# A 90-residue minibinder on a YdhG-like domain

## Sequences and site

The target is a bacterial YdhG-like domain-containing protein, and the binder is a minibinder of 90 residues.

Target sequence: MNVKEQIKQYINSQPEPKRSDMQNLHRIILEVMPKCKLWFLDGKDDEGKTVSNPNIGYGSQTIKYSDGKTREFYQIGMSANKTGISVYILGINDKTYLSKTYGKKIGKSSVSGYCIKFKTLKDINIDILKEAIRYGVEQEKTTNAEILKKQNTK

Starting binder sequence: MEKLFDNVFDFRKFHMDKLEELYEKEPEGEEFYNYADDIVSFSPLLKPEEFKKEGMEKYVKFLEKFLKEHPEAKEYKEIYERAKELLKNS

Computed backbone of the complex, before any changes:
Amino acid sequence: MNVKEQIKQYINSQPEPKRSDMQNLHRIILEVMPKCKLWFLDGKDDEGKTVSNPNIGYGSQTIKYSDGKTREFYQIGMSANKTGISVYILGINDKTYLSKTYGKKIGKSSVSGYCIKFKTLKDINIDILKEAIRYGVEQEKTTNAEILKKQNTK
Amino acid sequence: MEKLFDNVFDFRKFHMDKLEELYEKEPEGEEFYNYADDIVSFSPLLKPEEFKKEGMEKYVKFLEKFLKEHPEAKEYKEIYERAKELLKNS
Repeated sequence: MNVKEQIKQYINSQPEPKRSDMQNLHRIILEVMPKCKLWFLDGKDDEGKTVSNPNIGYGSQTIKYSDGKTREFYQIGMSANKTGISVYILGINDKTYLSKTYGKKIGKSSVSGYCIKFKTLKDINIDILKEAIRYGVEQEKTTNAEILKKQNTK
Repeated sequence: MEKLFDNVFDFRKFHMDKLEELYEKEPEGEEFYNYADDIVSFSPLLKPEEFKKEGMEKYVKFLEKFLKEHPEAKEYKEIYERAKELLKNS
């Protein structure tokens, strides 16, 4: 089963109103990040044991570990959980930025660290949510461009 | 550069610190459950070699206390048992 089918199946497995909210949120994220890499993390480890809820991922970045190893991972994530829907914005360097910048504007949500969590999408200012997502994506692009520029000048 | 890796660990540490505070003051409050849900949704995506051991120990202890208080949350039991196994084998 390809990633697009996995995402569709995951969203369709959710009860209403969460199912419709996640369908809309998926479309909204893709409006901000057209043609990005899509991910589906089923929350299982190499032995097939459940270690987390599933995640939908958008875009790609490189995680660097202290031992020099690297791993590809998503830039923007979405997960259904018991109390609502979470949007993960992983490109942000300042863990207070989302709360300080968008917390009062974004609507009825919990905004902390790199996560925007809400019970229903209808309580969310969509333009502000899009702006927060763009910010995270743009921070990652800026960092990558600076890294490539340094490598090319050697 | 380890910025993103640190951000993921910062997110986890921030939520665990907040959960410990809420657990002592308002263990059945809506805010407590919101943070608990986010921890089980996001935190286990890292492989065991990517975890700081102290953070993994706190995570396992949190899940143990949470499931003791909320045995009806069966969907988190499998996550707890696997996290405990991974910590033991790390």

Every structure and every binding outcome described here is computed; none has been measured.

The target site is built mainly from strands and the loops between them. Hydrophobic and aromatic side chains (L41, I63, Y65, F73, Y88, L90, Y114) lie among many lysines (K49, K64, K82, K95, K117, K119), with R71 adding positive charge and D45 and E47 forming a small acidic corner. In the starting design, the binder's N-terminal loop and helix 1 face I63, Y88 and Y114. Its helix 2 crosses the central strands, and its helix 4 lies along the T50–S52 loop. Each variant below is built on the incumbent, the best design so far, and is compared with it.

## Helix 4 and the edge of helix 2

The first variant is I79A/L86Y, and it is expected to hurt, so the starting design remains the incumbent. In helix 4, I79 rests against target T50, V51 and S52, while L86 has no steady contact. The variant gives no reliable binding pose. Alanine offers less hydrophobic surface to this loop, which may be part of the cause.

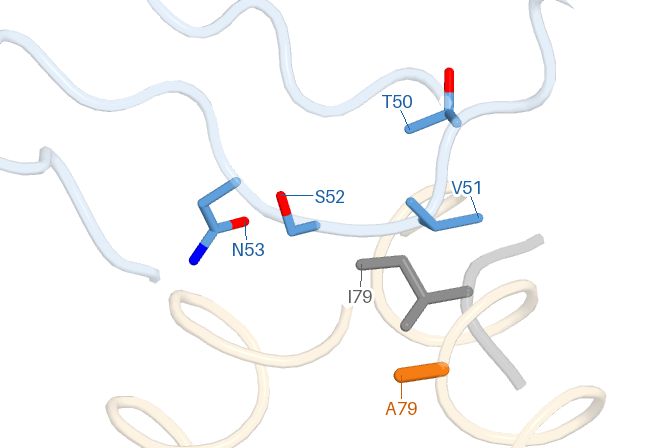
Close-up of I79A, with the old side chain in gray, the new one in orange and target residues T50, V51, S52 and N53 in blue. Throughout, dashed lines are the polar contacts of just the one model drawn; some don't hold up in repeat predictions, and the text doesn't count them.

D37L/Y76R follows, and its predicted effect is negative; the incumbent stands. D37 in helix 2 hydrogen-bonds to T83 and to the backbone of K82 and T83, and Y76 in helix 4 lies against K82. The new contacts cannot be read with confidence. Leucine's side chain cannot form hydrogen bonds, and arginine brings positive charge towards a lysine, so either swap could contribute.

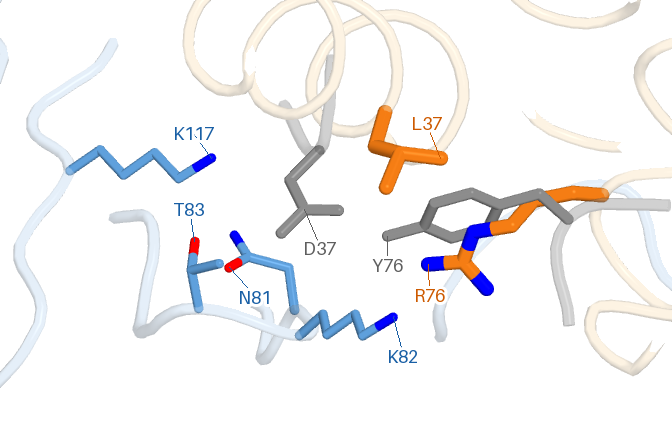
Close-up of D37L and Y76R with target residues N81, K82, T83 and K117.

## The N-terminal stretch and the face of helix 2

With N7S/F9E, predicted affinity is higher, and this variant becomes the incumbent. N7 gives up hydrogen bonds to Y114 and the backbone of I92, and S7 sits against Y65 and S66 instead. F9 has no steady contact, whereas E9 touches Y65 and S66 and hydrogen-bonds to S66 through both its side chain and backbone. The salt bridge from binder E30 to K119 is lost. A polar side chain beside a serine plausibly helps, but the whole pose shifts, so neither swap can be credited alone.

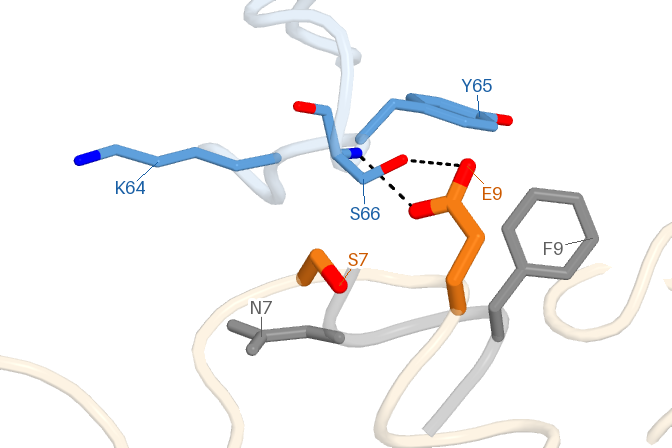
Close-up of N7S and F9E, with the old binder laid onto the new pose, and target residues K64, Y65 and S66.

Y33H/S43L is expected to hurt and is not carried forward. Both positions are in helix 2: Y33 lies against T83, and S43 touches S52 and hydrogen-bonds to the backbone of V51. No dependable pose emerges for the variant. Leucine cannot replace the serine's hydrogen bond, a likely cost, though the histidine may matter too.

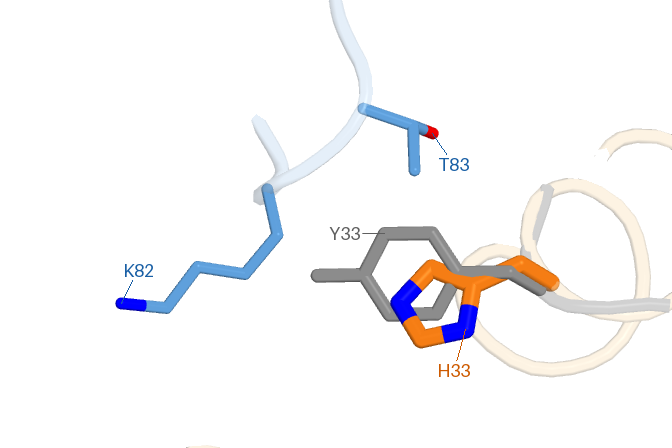
Close-up of Y33H with target residues K82 and T83.

For V8I/F14Y/S41N the predicted effect is positive, and the incumbent now carries all three swaps. I8 loses V8's contacts with I63, Y65 and K64. Y14 keeps F14's contact with K95 and adds a hydrogen bond to the backbone of G113. N41 still touches N53 but drops the hydrogen bonds S41 made. Elsewhere, N34 gains a hydrogen bond to T83 and D37 one to N81. Tyrosine's hydroxyl makes the G113 bond possible, which may help; the shifted pose blurs the rest.

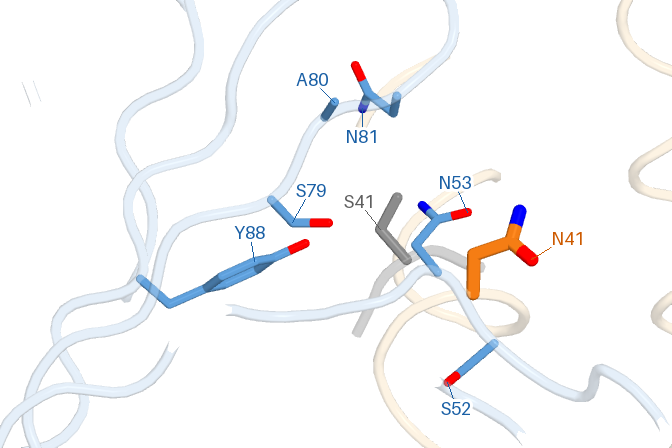
Close-up of S41N with target residues S52, N53, S79, A80, N81 and Y88.

P44S/L45V is expected to hurt badly, and the incumbent is kept. P44 rests on V51, and L45 reaches L41, S52, N55 and F73 at the middle of the interface. The variant's own contacts are too uncertain to describe. Both swaps reduce hydrophobic surface in a largely hydrophobic patch, which probably weakens the fit.

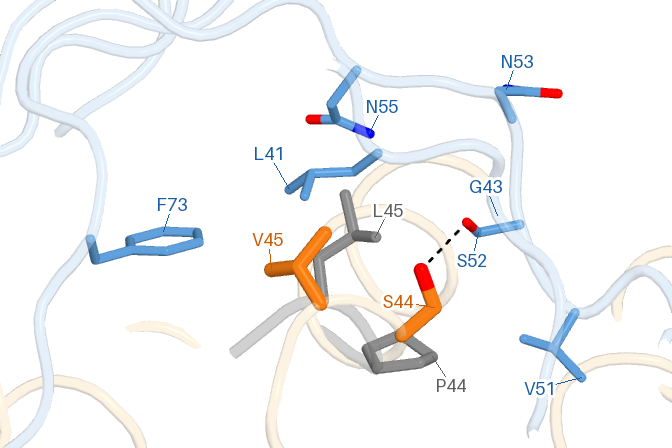
Close-up of L45V and P44S with target residues L41, G43, V51, S52, N53, N55 and F73.

## The leading loop and its neighbors

L4Y/Y33I/E50D has much lower predicted affinity, so it is set aside. L4 pairs with I92 through backbone hydrogen bonds and touches a broad surface from I92 to K95, plus G113 and Y114. Y33 lies on K82 and T83, and E50 sits near D67, an unfavorable pairing of negative charges that aspartate would not remove. With no trustworthy pose for the variant, the loss cannot be divided; tyrosine's larger, more polar side chain may suit L4's place poorly.

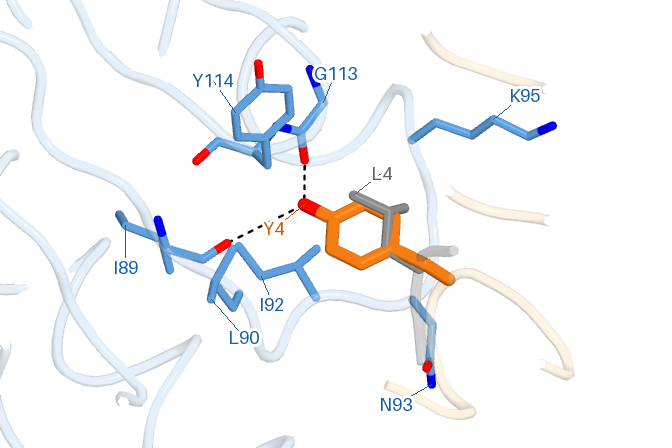
Close-up of L4Y with target residues I89, L90, I92, N93, K95, G113 and Y114.

F5Q/Y33G also has a strongly negative predicted effect, and the incumbent is unchanged. F5 lies against K95 and Y114, and Y33 against K82 and T83. The model finds no convincing placement for the variant. Glutamine swaps an aromatic ring for a polar amide, and glycine removes a side chain altogether, so lost contact surface is a reasonable inference.

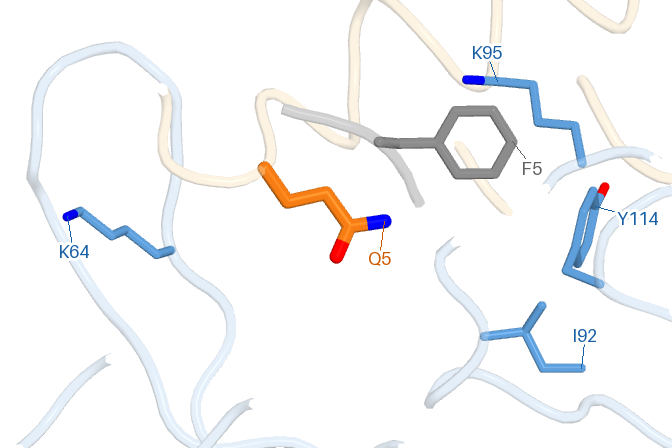
Close-up of F5Q, with the variant laid onto the earlier design's pose, and target residues K64, I92, K95 and Y114.

K3I/Y35E is expected to hurt greatly and goes no further. K3 hydrogen-bonds to Q61, and Y35 touches S112. The variant's pose is not reliable. Isoleucine cannot keep the bond to Q61, but that single loss does not obviously account for so large a drop.

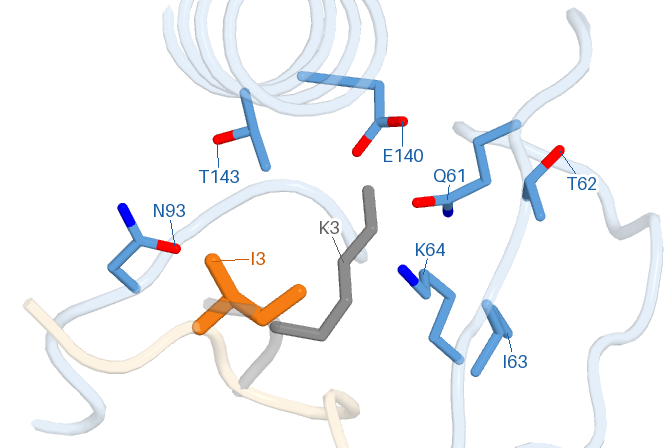
Close-up of K3I with target residues Q61, T62, I63, K64, N93, E140 and T143.

D6Y/E75K is another swap pair with far lower predicted affinity; the incumbent holds. D6 has no steady contact, and E75 only grazes K82. The variant again lacks a clear pose. Lysine at 75 would place positive charge near K82, which may be unfavorable, yet the contacts do not explain the size of the effect.

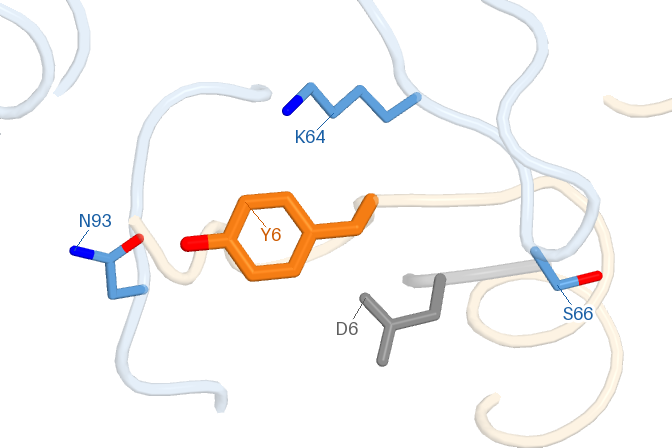
Close-up of D6Y with target residues K64, S66 and N93.

## The core of helix 2 and its flanks

D6A/L46I is expected to hurt, though less severely, and is dropped. A6 comes only marginally near K64. L46 makes backbone hydrogen bonds to Y65 and R71 and rests on F73; I46 has no steady contact. The pose moves, and N41 gains hydrogen bonds to N53 and Y88, evidently without compensating. Losing the hydrophobic contact with F73 is a plausible cause.

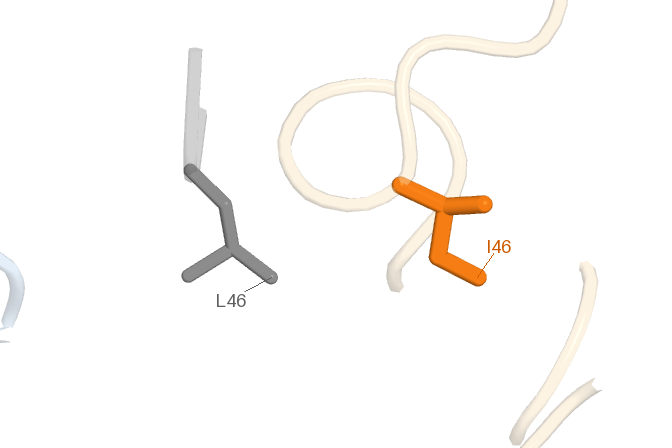
Close-up of L46I, with the old binder laid onto the new pose and no target residue close enough to be drawn.

F32L/F42M is expected to help greatly and becomes the incumbent. Residue 32 has no steady target contact before or after. F42 touches Y88, L90 and Y114; M42 keeps the two tyrosines but not L90. With a shift in pose, F5 and I8 now reach I63, and L4 gains backbone pairing with N93, while N34 and D38 each lose a hydrogen bond. Methionine is still hydrophobic, which fits the retained contacts, but they do not explain so large a gain.

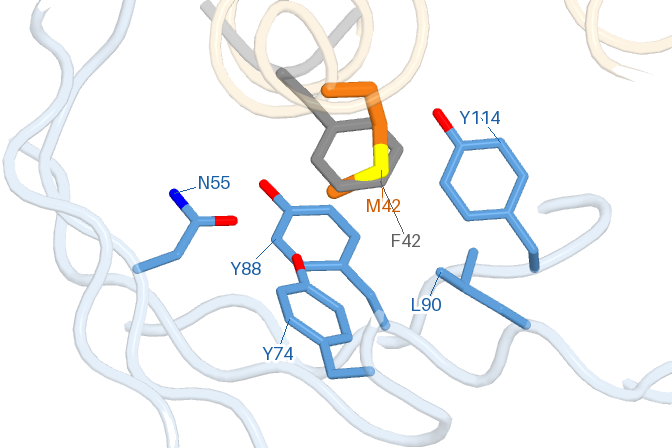
Close-up of F42M with target residues N55, Y74, Y88, L90 and Y114.

H15W/D38E has a negative predicted effect and leaves the incumbent in place. H15 hydrogen-bonds to Y114, whereas W15 has no steady contact. D38 forms a salt bridge with K117; E38 loses it but hydrogen-bonds to S112 and stays against Y114 and C115. The lost polar links at both positions may outweigh the new one.

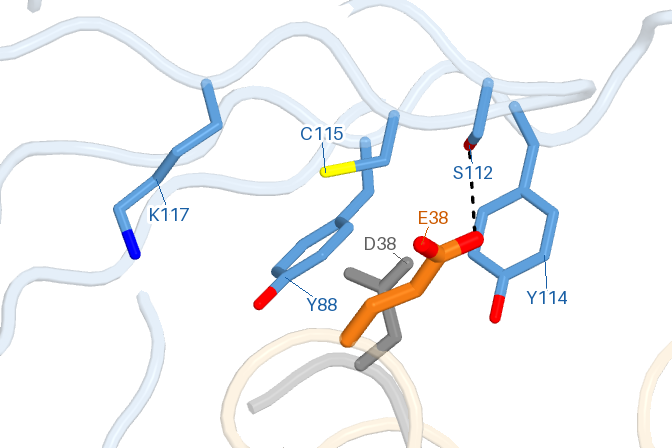
Close-up of D38E with target residues Y88, S112, Y114, C115 and K117.

With F11I/M42N, predicted affinity is much lower, and the variant is discarded. F11 rests on Y114, and M42 on Y88 and Y114. No firm pose supports a reading of the new side chains. Asparagine puts a polar group where a hydrophobic one meets two aromatic rings, a likely mismatch, while F11I removes an aromatic ring of its own.

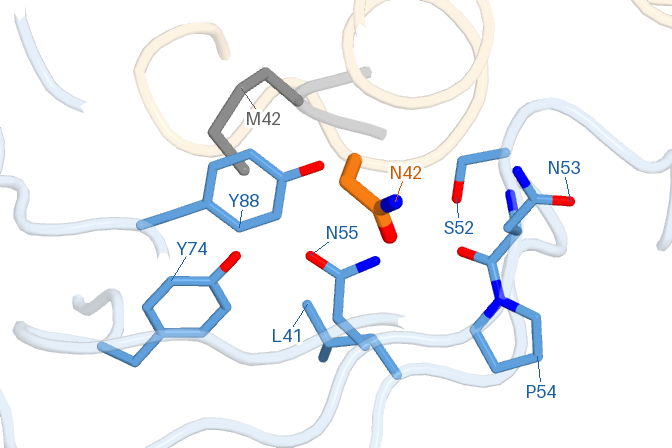
Close-up of M42N, with the variant laid onto the earlier design's pose, and target residues L41, S52, N53, P54, N55, Y74 and Y88.

E30W/D37M is expected to hurt strongly, so both acids stay. E30 bridges to K119, and W30 finds no steady contact. D37 bridges to K117 and hydrogen-bonds to N81 and S86; M37 only touches N81. Removing two negative charges that face lysines is the simplest inference, though contacts of F5, I8 and E9 are lost as well.

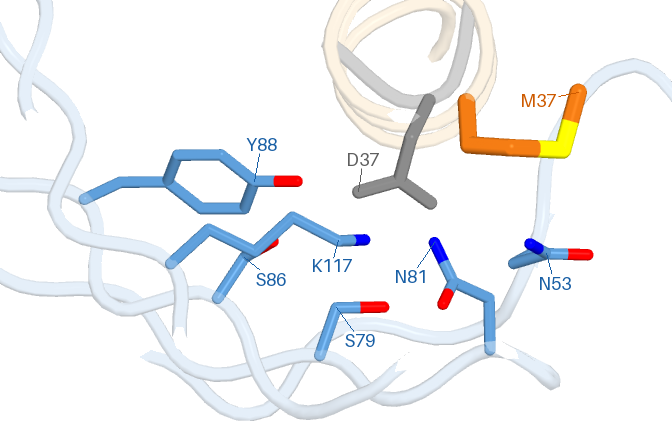
Close-up of D37M with target residues N53, S79, N81, S86, Y88 and K117.

E9N/D37L/D38E brings a large predicted loss, and the incumbent remains. N9 keeps a hydrogen bond to S66 but loses Y65. L37 rests on T83 without D37's salt bridge or hydrogen bonds, while E38 keeps its salt bridge with K117 and hydrogen-bonds to S86 and Y88. The missing charge at 37 probably contributes, but the swaps are not separated.

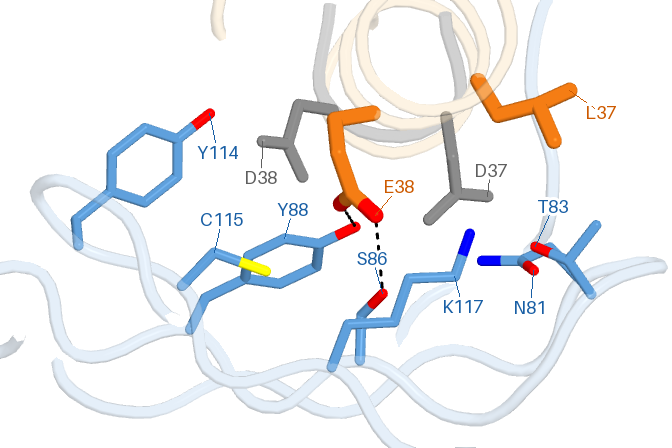
Close-up of D38E and D37L with target residues N81, T83, S86, Y88, Y114, C115 and K117.

## Both ends of the interface

F5H/E9M/I79L is expected to hurt greatly and is not adopted. F5 rests on I63, E9 hydrogen-bonds to S66, and I79 lies along T50, V51 and S52. The variant has no well-defined pose. Histidine is more polar than phenylalanine, and methionine cannot match the glutamate's hydrogen bonding; either may contribute, and I79L is not isolated.

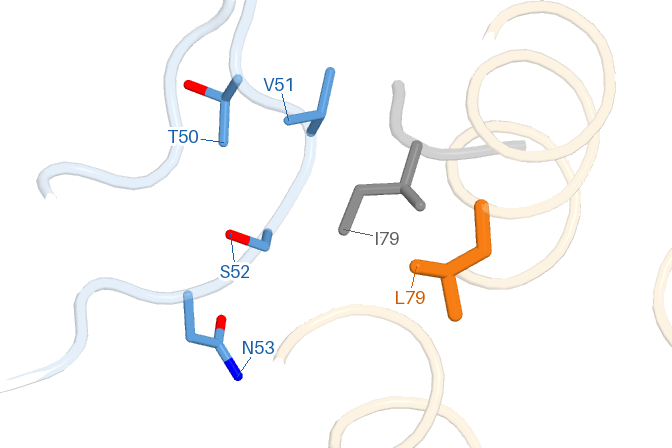
Close-up of I79L with target residues T50, V51, S52 and N53.

## The complete design

The last incumbent, and the best design overall, carries N7S, V8I, F9E, F14Y, F32L, S41N and F42M. Its predicted affinity is far higher than the starting design's, and its modelled interface is confident.

Final binder sequence: MEKLFDSIEDFRKYHMDKLEELYEKEPEGEELYNYADDIVNMSPLLKPEEFKKEGMEKYVKFLEKFLKEHPEAKEYKEIYERAKELLKNS

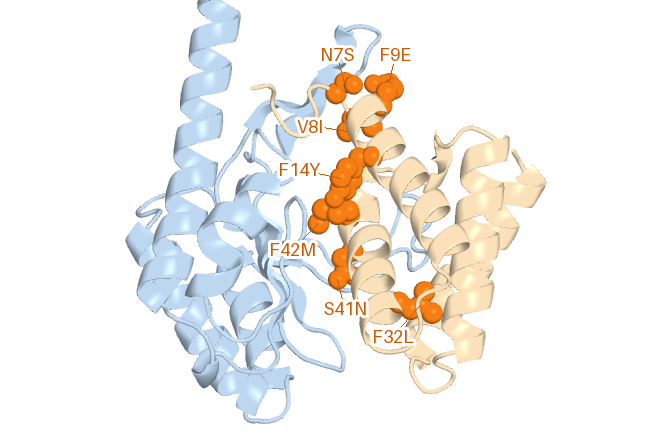
The whole final complex, with the target in pale blue, the binder in pale orange and the side chains that differ from the start as orange spheres.

## What this target wants from a binder

The predictions favor a hydrophobic leading loop, with L4 along I92–K95 and F5 near I63; polar replacements at F5 fare badly, always alongside other swaps. Next to S66, they favor a glutamate at position 9, able to hydrogen-bond.

Along helix 2, they favor hydrophobic side chains at 42, 44, 45 and 46, facing Y88, Y114, L41 and F73. Methionine at 42 arrives with a large predicted gain, shared with F32L, while asparagine there accompanies a loss. Acids suit the lysine-rich edge: every variant replacing D37 with a hydrophobic residue is predicted to do worse, and E30 pairs with K119. D38 also faces K117, but the case against glutamate there is unsettled, because other swaps always accompany it.

Y33 is best left as tyrosine on present evidence, since histidine, isoleucine and glycine all appear in losing combinations. In helix 4, I79 suits the T50–S52 loop, and both alanine and leucine there accompany losses. R82 remains a sensible partner for D45 and E47, though no swap tests it.

The predictions advise against removing acids that face lysines, adding positive charge near K82, or placing polar groups against the hydrophobic center. Since swaps were always combined, these are preferences for whole variants, not proven effects of single residues.